# Designing a minibinder for a GDSL-type esterase/lipase

Our target was a GDSL-type esterase/lipase family protein from Actinomycetes.

Target sequence: MLAQSGVRWLIVLAGVNDIGTAPATRPAQKRVAEDLIAAYEQIVVRAHAHDIRVYGGTLTPFGGNIPYDDAPGHREGARQTVNDWIRTGGRFDAVIDFDRAARDPAAPRRLLAELDLGDRLHLNPAGHRALADAVPAGLLTA

Starting binder: MSKIIRLKDQAELAFKIFDILEEQFGGKIKVLVIFPSDPDYLFVFIATSKGLRRYRVPNDRPEEIVEEVRRD

This is the structural model for those sequences.
């Protein structure tokens, strides 16, 4: 374990904007997913080099958001590819399933309506609390 | 509307905050950095002698964390 009060944590909850701002084409979104995964791996390597525990958060949905939700679904495909990697890739010290915490279980490409700021992408204060509550308490202790 | 920040930029902010806190407080502070979806701010959680404290730090001025911690 760590020797002193130097235990540090990083929670990564980012990547939706990389997907949402890249072109809504199959090749572009395949590249974005690959680039995100490579960037997450670099973040883990760098964090571990500094004795930082790093926890990966799954990306929350944006179904129905304009302009992120493209009609062919290439951006949703990238989100699912990245989330599959976060959940199963084994590189993060733990996974926090923010996607599950924020999504509508009856329509998992959509945010729960009560957590939605109103644009089907950003969270309101209740949504931020739901993400905070999704963090297992044991991950933030020494 | 919302400022758009990419994963790599957020990661650099987080590591910069870790470096700033290490320099200023000598590693005596346990640090947690969370990337909320707020377009202008980063939340930083720090375990201090007063317990776990939450700080809100502008994305473009991460060094303000030092003054926030000292004030607290």
């Amino acid at each position: 374990m760590l020797a002193q009060s130097g235990v540090r944590w990083l929670i990564v909850l980012a990547g939706v904007n990389d997907i949402g701002t890249a072109p809504a084409t199959r090749p572009a979104q395949k590249r974005v997913a690959e680039d995100l995964i490579a960037a997450y791996e670099q973040i883990v390597v760098r964090a571990h080099a500094h004795d930082i525990r790093v926890y990966g958060g799954t990306l929350t949905p944006f179904g129905g958001n304009i302009p992120y939700d493209d009609a062919p679904g290439h951006r949703e495909g990238a989100r699912q590819t990245v989330n599959d990697w976060i959940r199963t890739g084994g590189r993060f010290d733990a996974v926090i399933d923010f996607d599950r915490a924020a999504r509508d279980p009856a329509a998992p490409r959509r945010l729960l309506a009560e957590l939605d700021l109103g644009d089907r992408l950003h969270l309101n204060p209740a949504g931020h609390r739901a993400l905070a509550d999704a963090v297992p308490a044991g991950l933030l202790t020494a | 509307m919302s400022k758009i920040i990419r994963l790599k930029d957020q990661a650099e902010l987080a590591f910069k905050i870790f470096d700033i806190l290490e320099e200023q407080f000598g590693g005596k502070i346990k640090v947690l950095v969370i990337f909320p979806s707020d377009p202008d701010y980063l939340f930083v959680f720090i375990a201090t002698s007063k317990g776990l404290r939450r700080y809100r730090v502008p994305n473009d001025r991460p060094e303000e964390i030092v003054e926030e911690v000292r004030r607290d």

Every structure here was computed, and every binding outcome is a prediction from those models, not a measurement.

## 1. K30→D and A47→R

Our first mutant, K30→D with A47→R, was likely a wash. In a binder loop, D30 kept lysine's contact with target W9 and added hydrogen bonds to S5 and the V7 backbone. On the binder's second strand, R47 only grazed target L140. The new bonds brought no evident gain, so the starting design remained our template, the best so far.

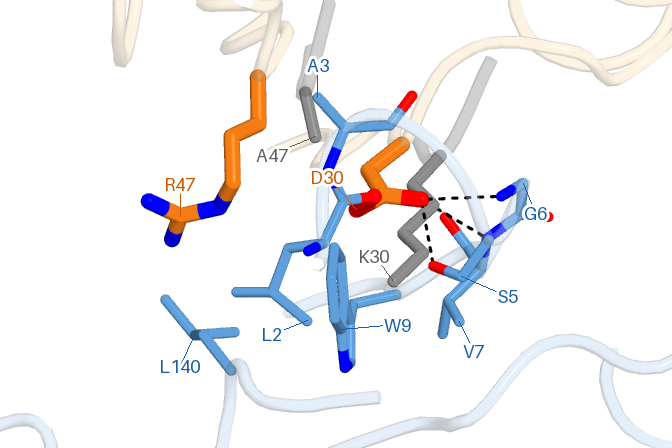
K30→D and A47→R near target S5, V7, W9 and L140, with old side chains gray, new ones orange and target residues blue. The close-ups each come from a single predicted structure, whose polar contacts are dashed; the discussion ignores those that don't recur across predictions.

## 2. K30→D

For predicted binding, K30→D alone was neutral. Aspartate lay against target W9 as lysine had, this time without the hydrogen bonds. Charge seemed to matter little here, and we kept the template.

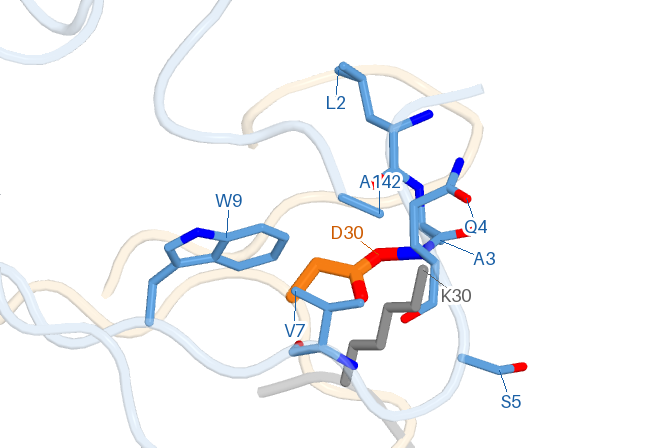
K30→D near target S5, V7 and W9.

## 3. R6→T, F18→Q and F35→I

Engineered into the template, R6→T, F18→Q and F35→I loosened predicted binding. The binder's loop residue 6 lost its hydrogen bond to target T21. In its first helix, F18 had covered target R8, L10 and I52, whereas glutamine made only glancing contacts. On its first strand, isoleucine gave up F35's packing against target L10, V12 and L13. Any of these losses could have contributed.

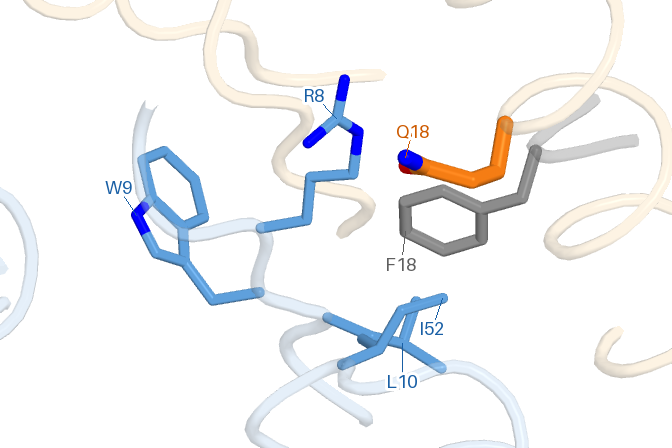
F18→Q near target R8, W9, L10 and I52.

## 4. F35→M, P36→S and D38→L

With F35→M, P36→S and D38→L in place, the target was predicted to be engaged far better than by the template. Binder M35 nestled against target L10, V12 and A14 and formed backbone hydrogen bonds with I11 and L13, extending the pairing between the two proteins' strands. S36 hardly met the target, but removing proline may have freed the strand, since neighboring S37 also bonded to target L13. In the following loop, L38 reached target V16, L121 and H122, where aspartate had made no lasting contact. We carried all three forward as the new template.

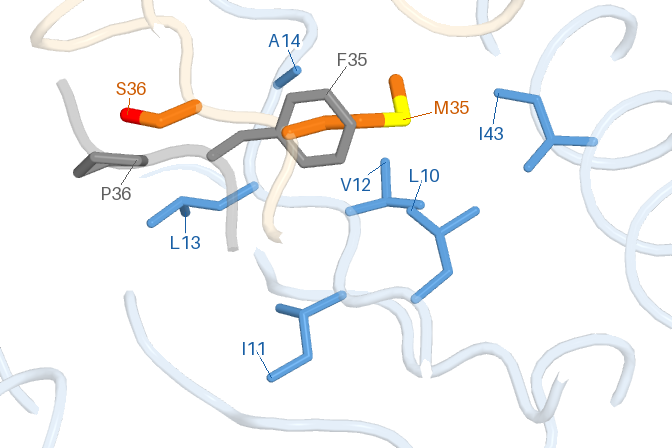
F35→M and P36→S beside target residues L10 through A14 and I43.

## 5. I4→V, Q10→E and S37→R

Next we modified the binder through I4→V, Q10→E and S37→R, and its predicted affinity fell. Loop residue 4 still touched target N17, and helix residue 10 still skimmed A14. The larger change was at binder 37: arginine bonded to target T60 and the L121 backbone, but surrendered serine's contacts with A14 and N17. Perhaps this loop preferred a small residue, though the replacements were not separated.

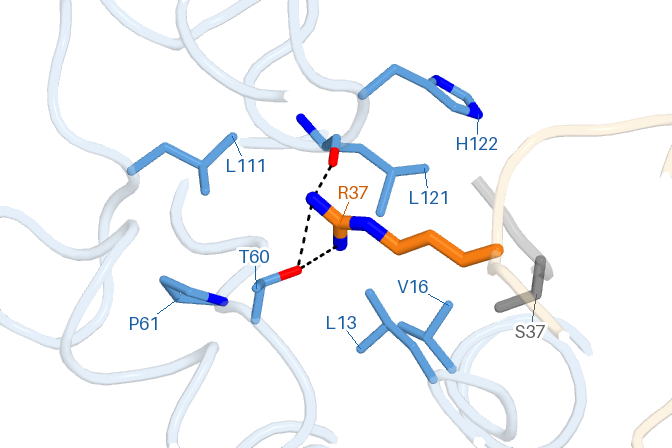
S37→R among target L13, V16, T60 and L121.

## 6. F15→Y, F18→L and M35→E

The modeled complex suggested that F15→Y, F18→L and M35→E greatly loosened binding versus the template. Binder Y15, in the first helix, hydrogen-bonded to the target backbone but left L10 and I52, and L18 retained only target I52. E35 put a charge where methionine had met nonpolar side chains, and its backbone bonds disappeared. The binder shifted, and strand pairing at its V31 broke too.

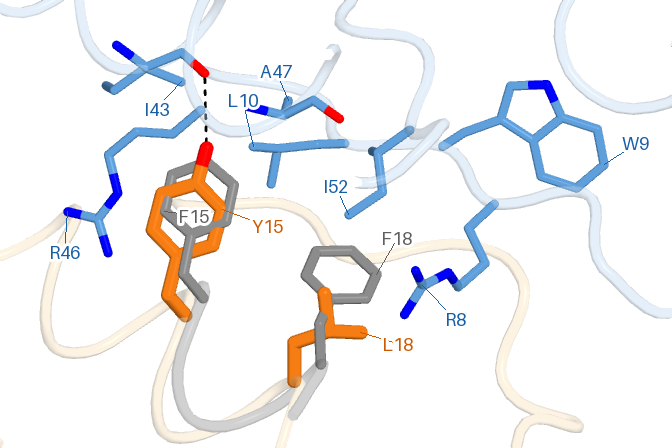
F15→Y and F18→L facing target L10, I43, R46, A47 and I52.

## 7. F18→N

F18→N was likely a setback. The binder's asparagine touched target V7 and hydrogen-bonded to H50, but abandoned R8, L10 and I52. With just one replacement, the lesson was clearer: a small polar group apparently could not stand in for a broad ring on this largely hydrophobic patch.

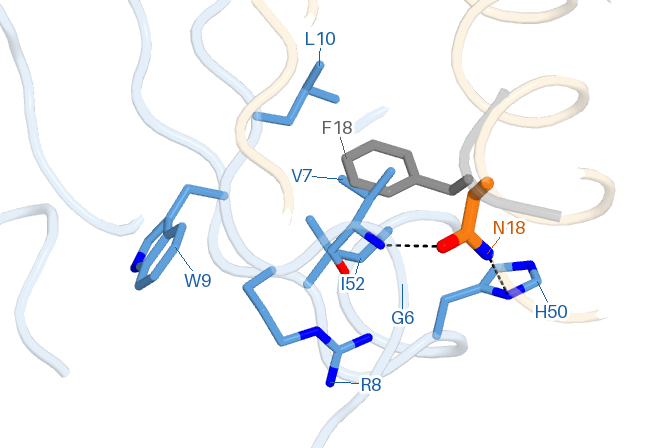
F18→N near target V7, R8, L10, H50 and I52.

## 8. E12→Y and F15→Y

For binding to the target, E12→Y with F15→Y was computed to be neutral. Binder helix position 12 lost its salt bridge to target R46. Y15 kept most of phenylalanine's packing and hydrogen-bonded to the backbone of target I43 and A47. Either both replacements were tolerated or one offset the other, and the template stood.

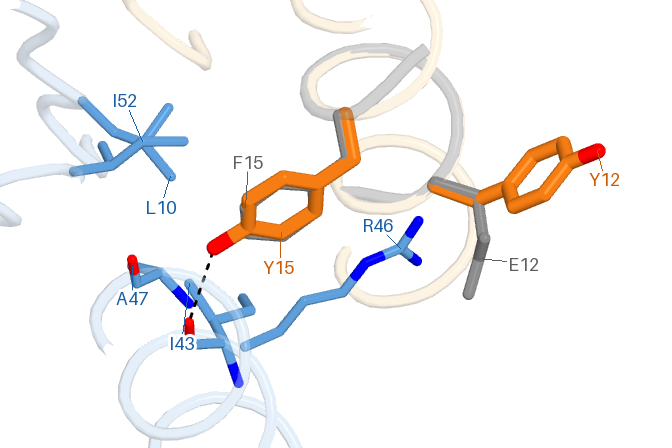
E12→Y and F15→Y near target L10, I43, R46, A47 and I52.

## 9. L7→I and M35→P

Built into the template, L7→I and M35→P sharply weakened modeled binding. In the binder's first helix, I7 preserved leucine's contacts with target A14, L36, A39, Y40 and I43. P35, however, lost methionine's packing and its backbone bonds to target I11 and L13. Proline has no amide hydrogen to donate and fits strands poorly, which made it the likelier cause.

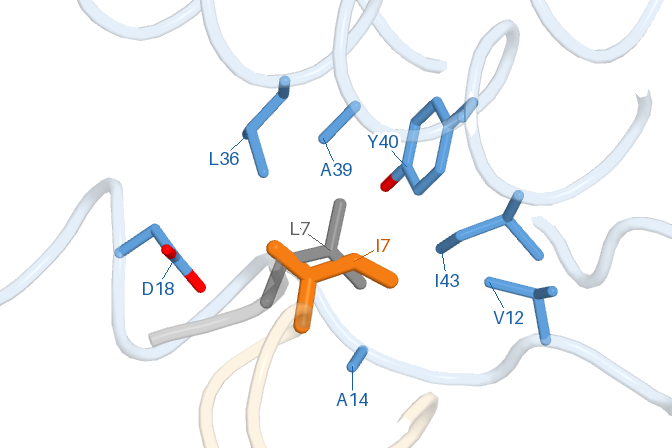
L7→I among target A14, D18, L36, A39, Y40 and I43.

## 10. V31→Y

With V31→Y in place, the modeled binder engaged the target worse than the template did. This strand residue kept its backbone bonds to target V7 and W9 and even added contact with R8. Elsewhere, though, binder F15 left target L10, and M35 and S37 left A14. The bulky ring may have nudged the interface out of position.

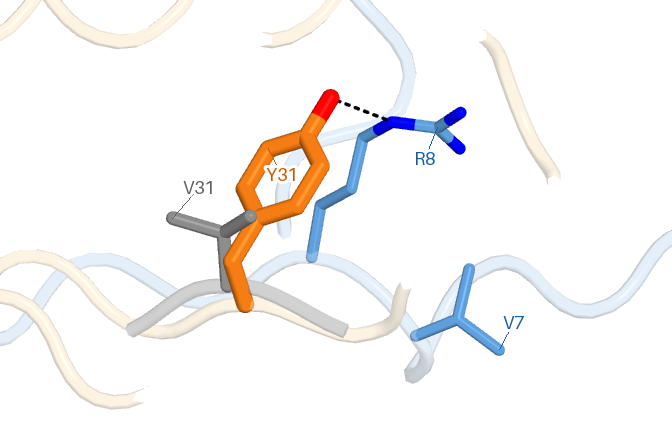
V31→Y beside target V7 and R8.

## 11. I5→L

We then changed the binder through I5→L, and its predicted affinity rose. In the N-terminal loop, isoleucine had brushed target D18, and leucine merely brushed N17. Binder M35 and S37 even lost some contacts, so the contacts did not explain the gain. This mutant became the template.

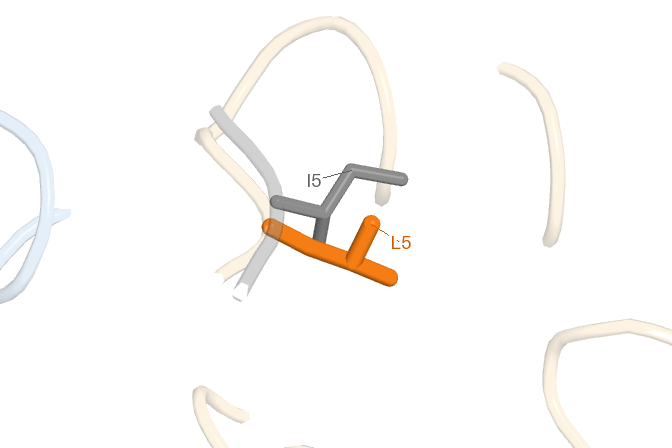
I5→L, with no target residue close enough to be drawn.

## 12. M35→F

The model suggested that M35→F, restoring the original residue, loosened binding greatly. On the binder strand, phenylalanine held on only to target L13, losing the packing against L10 and V12 and the backbone bond to I11. This isolated methionine's value in the template: its slim, flexible chain probably fitted where a rigid ring hindered strand pairing.

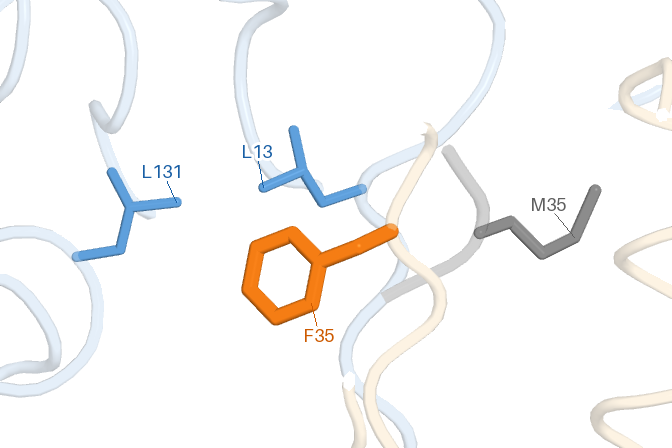
M35→F near target L13 and L131, with the old binder laid onto the new pose.

## 13. R6→T, E12→S and F15→L

Together, R6→T, E12→S and F15→L were likely a major setback. Binder T6 let go of target D18 and T21, and S12 could not keep the salt bridge to R46. L15 touched only target R46, where phenylalanine had also covered L10, I43, A47 and I52. Since mutant 8 had tolerated losing that bridge, we might suspect the missing ring, though R6→T also remained a candidate.

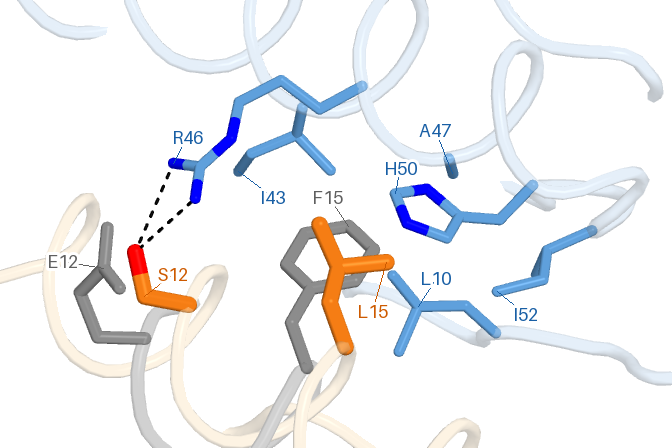
E12→S and F15→L facing target L10, I43, R46, A47 and I52.

## 14. I29→E

As far as predicted binding went, I29→E was neutral. Both side chains in this binder loop only skirted target G6 and V7, so there was presumably little packing for a charge to spoil. The template stayed unchanged.

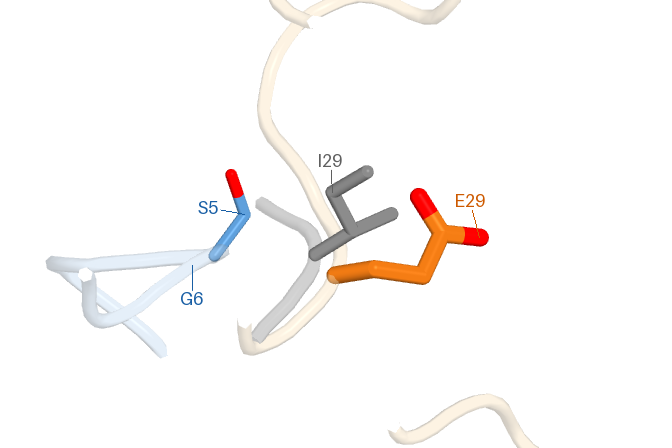
I29→E near target S5 and G6.

## 15. F18→N, K30→L and V31→L

Introduced into the template, F18→N, K30→L and V31→L loosened predicted binding severely. Binder L30 still lay against target W9, but N18 lost the ring's packing and L31 lost its backbone bonds to V7 and W9. The binder moved, and its F15 slipped off target L10, I43 and I52. F18→N had already hurt alone, and disturbing the strand may have compounded that.

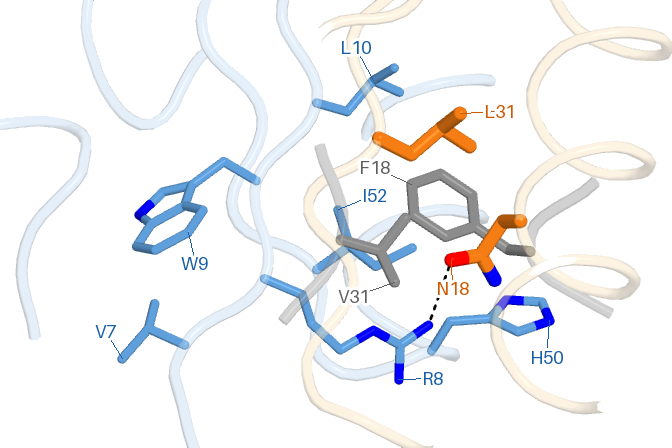
F18→N and V31→L near target V7, R8, W9, H50 and I52.

## 16. I4→A, F15→Y and F18→L

With I4→A, F15→Y and F18→L in place, the target was predicted to be held far worse than by the template. Binder A4 no longer reached target T21, Y15 lost most of its packing, and L18 moved over to target V7. The binder again shifted and lost strand bonds at its V31. Tyrosine 15 had been tolerated alongside F18 in mutant 8, so suspicion fell on F18→L, although it was never tested alone.

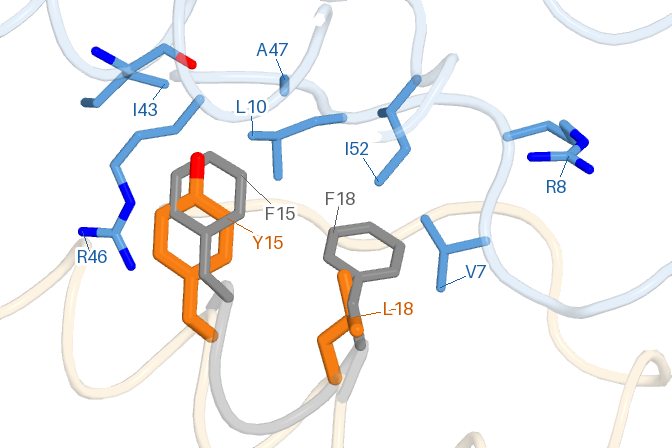
F15→Y and F18→L near target V7, L10, I43, R46 and I52.

## 17. L7→V and G27→D

Through L7→V and G27→D, the binder's computed affinity rose. The shorter V7 in the binder helix kept target A14, L36 and Y40 and released I43, which binder M35 now touched. Binder S37 regained its contacts with target L13 and A14. In a loop, D27 gave up glycine's backbone bond to target G6. Valine may have let the helix and strand settle together, but neither replacement was isolated. Both entered the template.

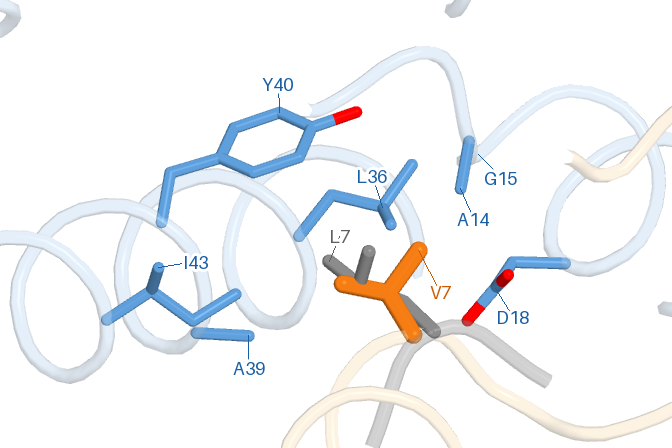
L7→V among target A14, D18, L36, Y40 and I43.

## 18. E12→D, E23→R and K30→D

The modeled complex suggested that E12→D, E23→R and K30→D left binding about the same. In the binder helix, D12 preserved the salt bridge to target R46, and position 23 made no lasting contact either way. D30 hydrogen-bonded to the backbone of target S5, G6 and V7. Once again, extra bonds to this loop brought no evident benefit, and we kept the template.

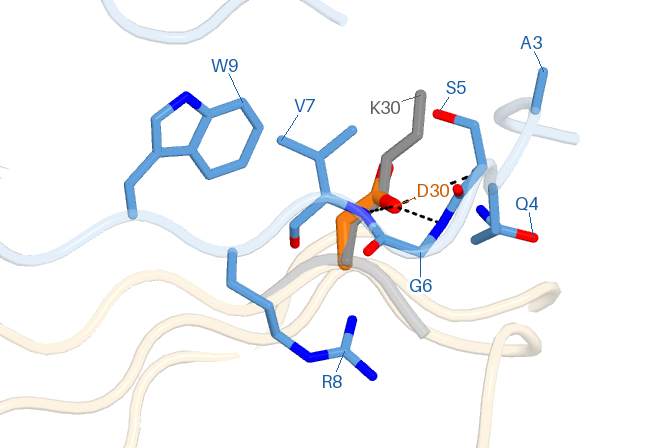
K30→D beside target residues A3 through W9.

## 19. E22→D and S37→D

E22→D with S37→D was likely a wash. Binder D22, in the first helix, maintained the salt bridge to target R8. D37 added a hydrogen bond to the target's V16 backbone, but lost the bond to L13 and sat near the like-charged D18, while binder L38 lost its packing. Gains and losses may have canceled, and neither replacement was kept.

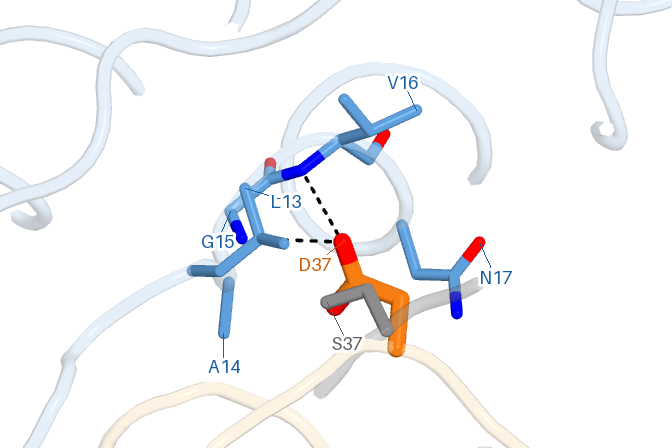
S37→D beside target L13, A14, G15, V16 and N17.

## What the predictions favor

The best design was mutant 17, carrying I5→L, L7→V, G27→D, F35→M, P36→S and D38→L. It was predicted to bind far better than the starting design.

Final binder: MSKILRVKDQAELAFKIFDILEEQFGDKIKVLVIMSSLPDYLFVFIATSKGLRRYRVPNDRPEEIVEEVRRD

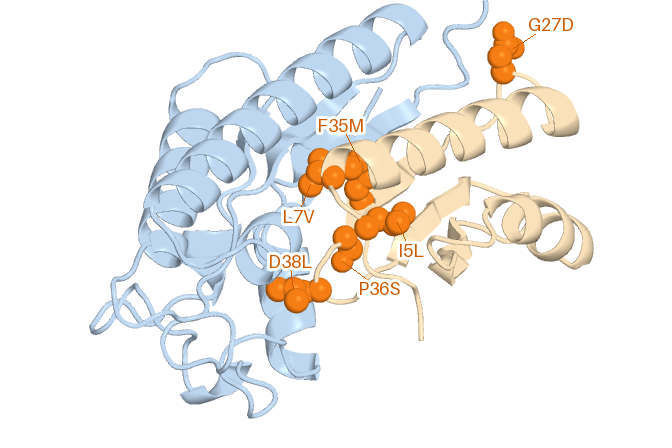
The whole final complex, with the target pale blue, the binder pale orange and side chains that differ from the start as orange spheres.

So what did this target want? The predictions favored a binder strand, from V31 to S37, paired with the target backbone from V7 to L13. Flexible, nonpolar methionine suited position 35, against target L10, V12 and I43, and compact valine suited 31. Serine 36 and leucine 38 came with the largest gain, though their shares were unresolved.

On the binder helix, the models favored aromatic rings at 15 and 18 over the patch around target L10 and I52, and a small aliphatic residue at 7 against L36 and Y40. Acids at 12 and 22 paired with target R46 and R8, but appeared less critical. Binder R6 rested on target D18 and T21, leucine was preferred to isoleucine at 5, and positions 29 and 30 accepted acids.

The predictions argued against phenylalanine at 35, tyrosine at 31 and asparagine at 18. Less directly, they disfavored proline, glutamate or isoleucine at 35, leucine at 15 or 18, and arginine at 37. Above all, they favored preserving hydrophobic packing and strand pairing over adding hydrogen bonds at the edges.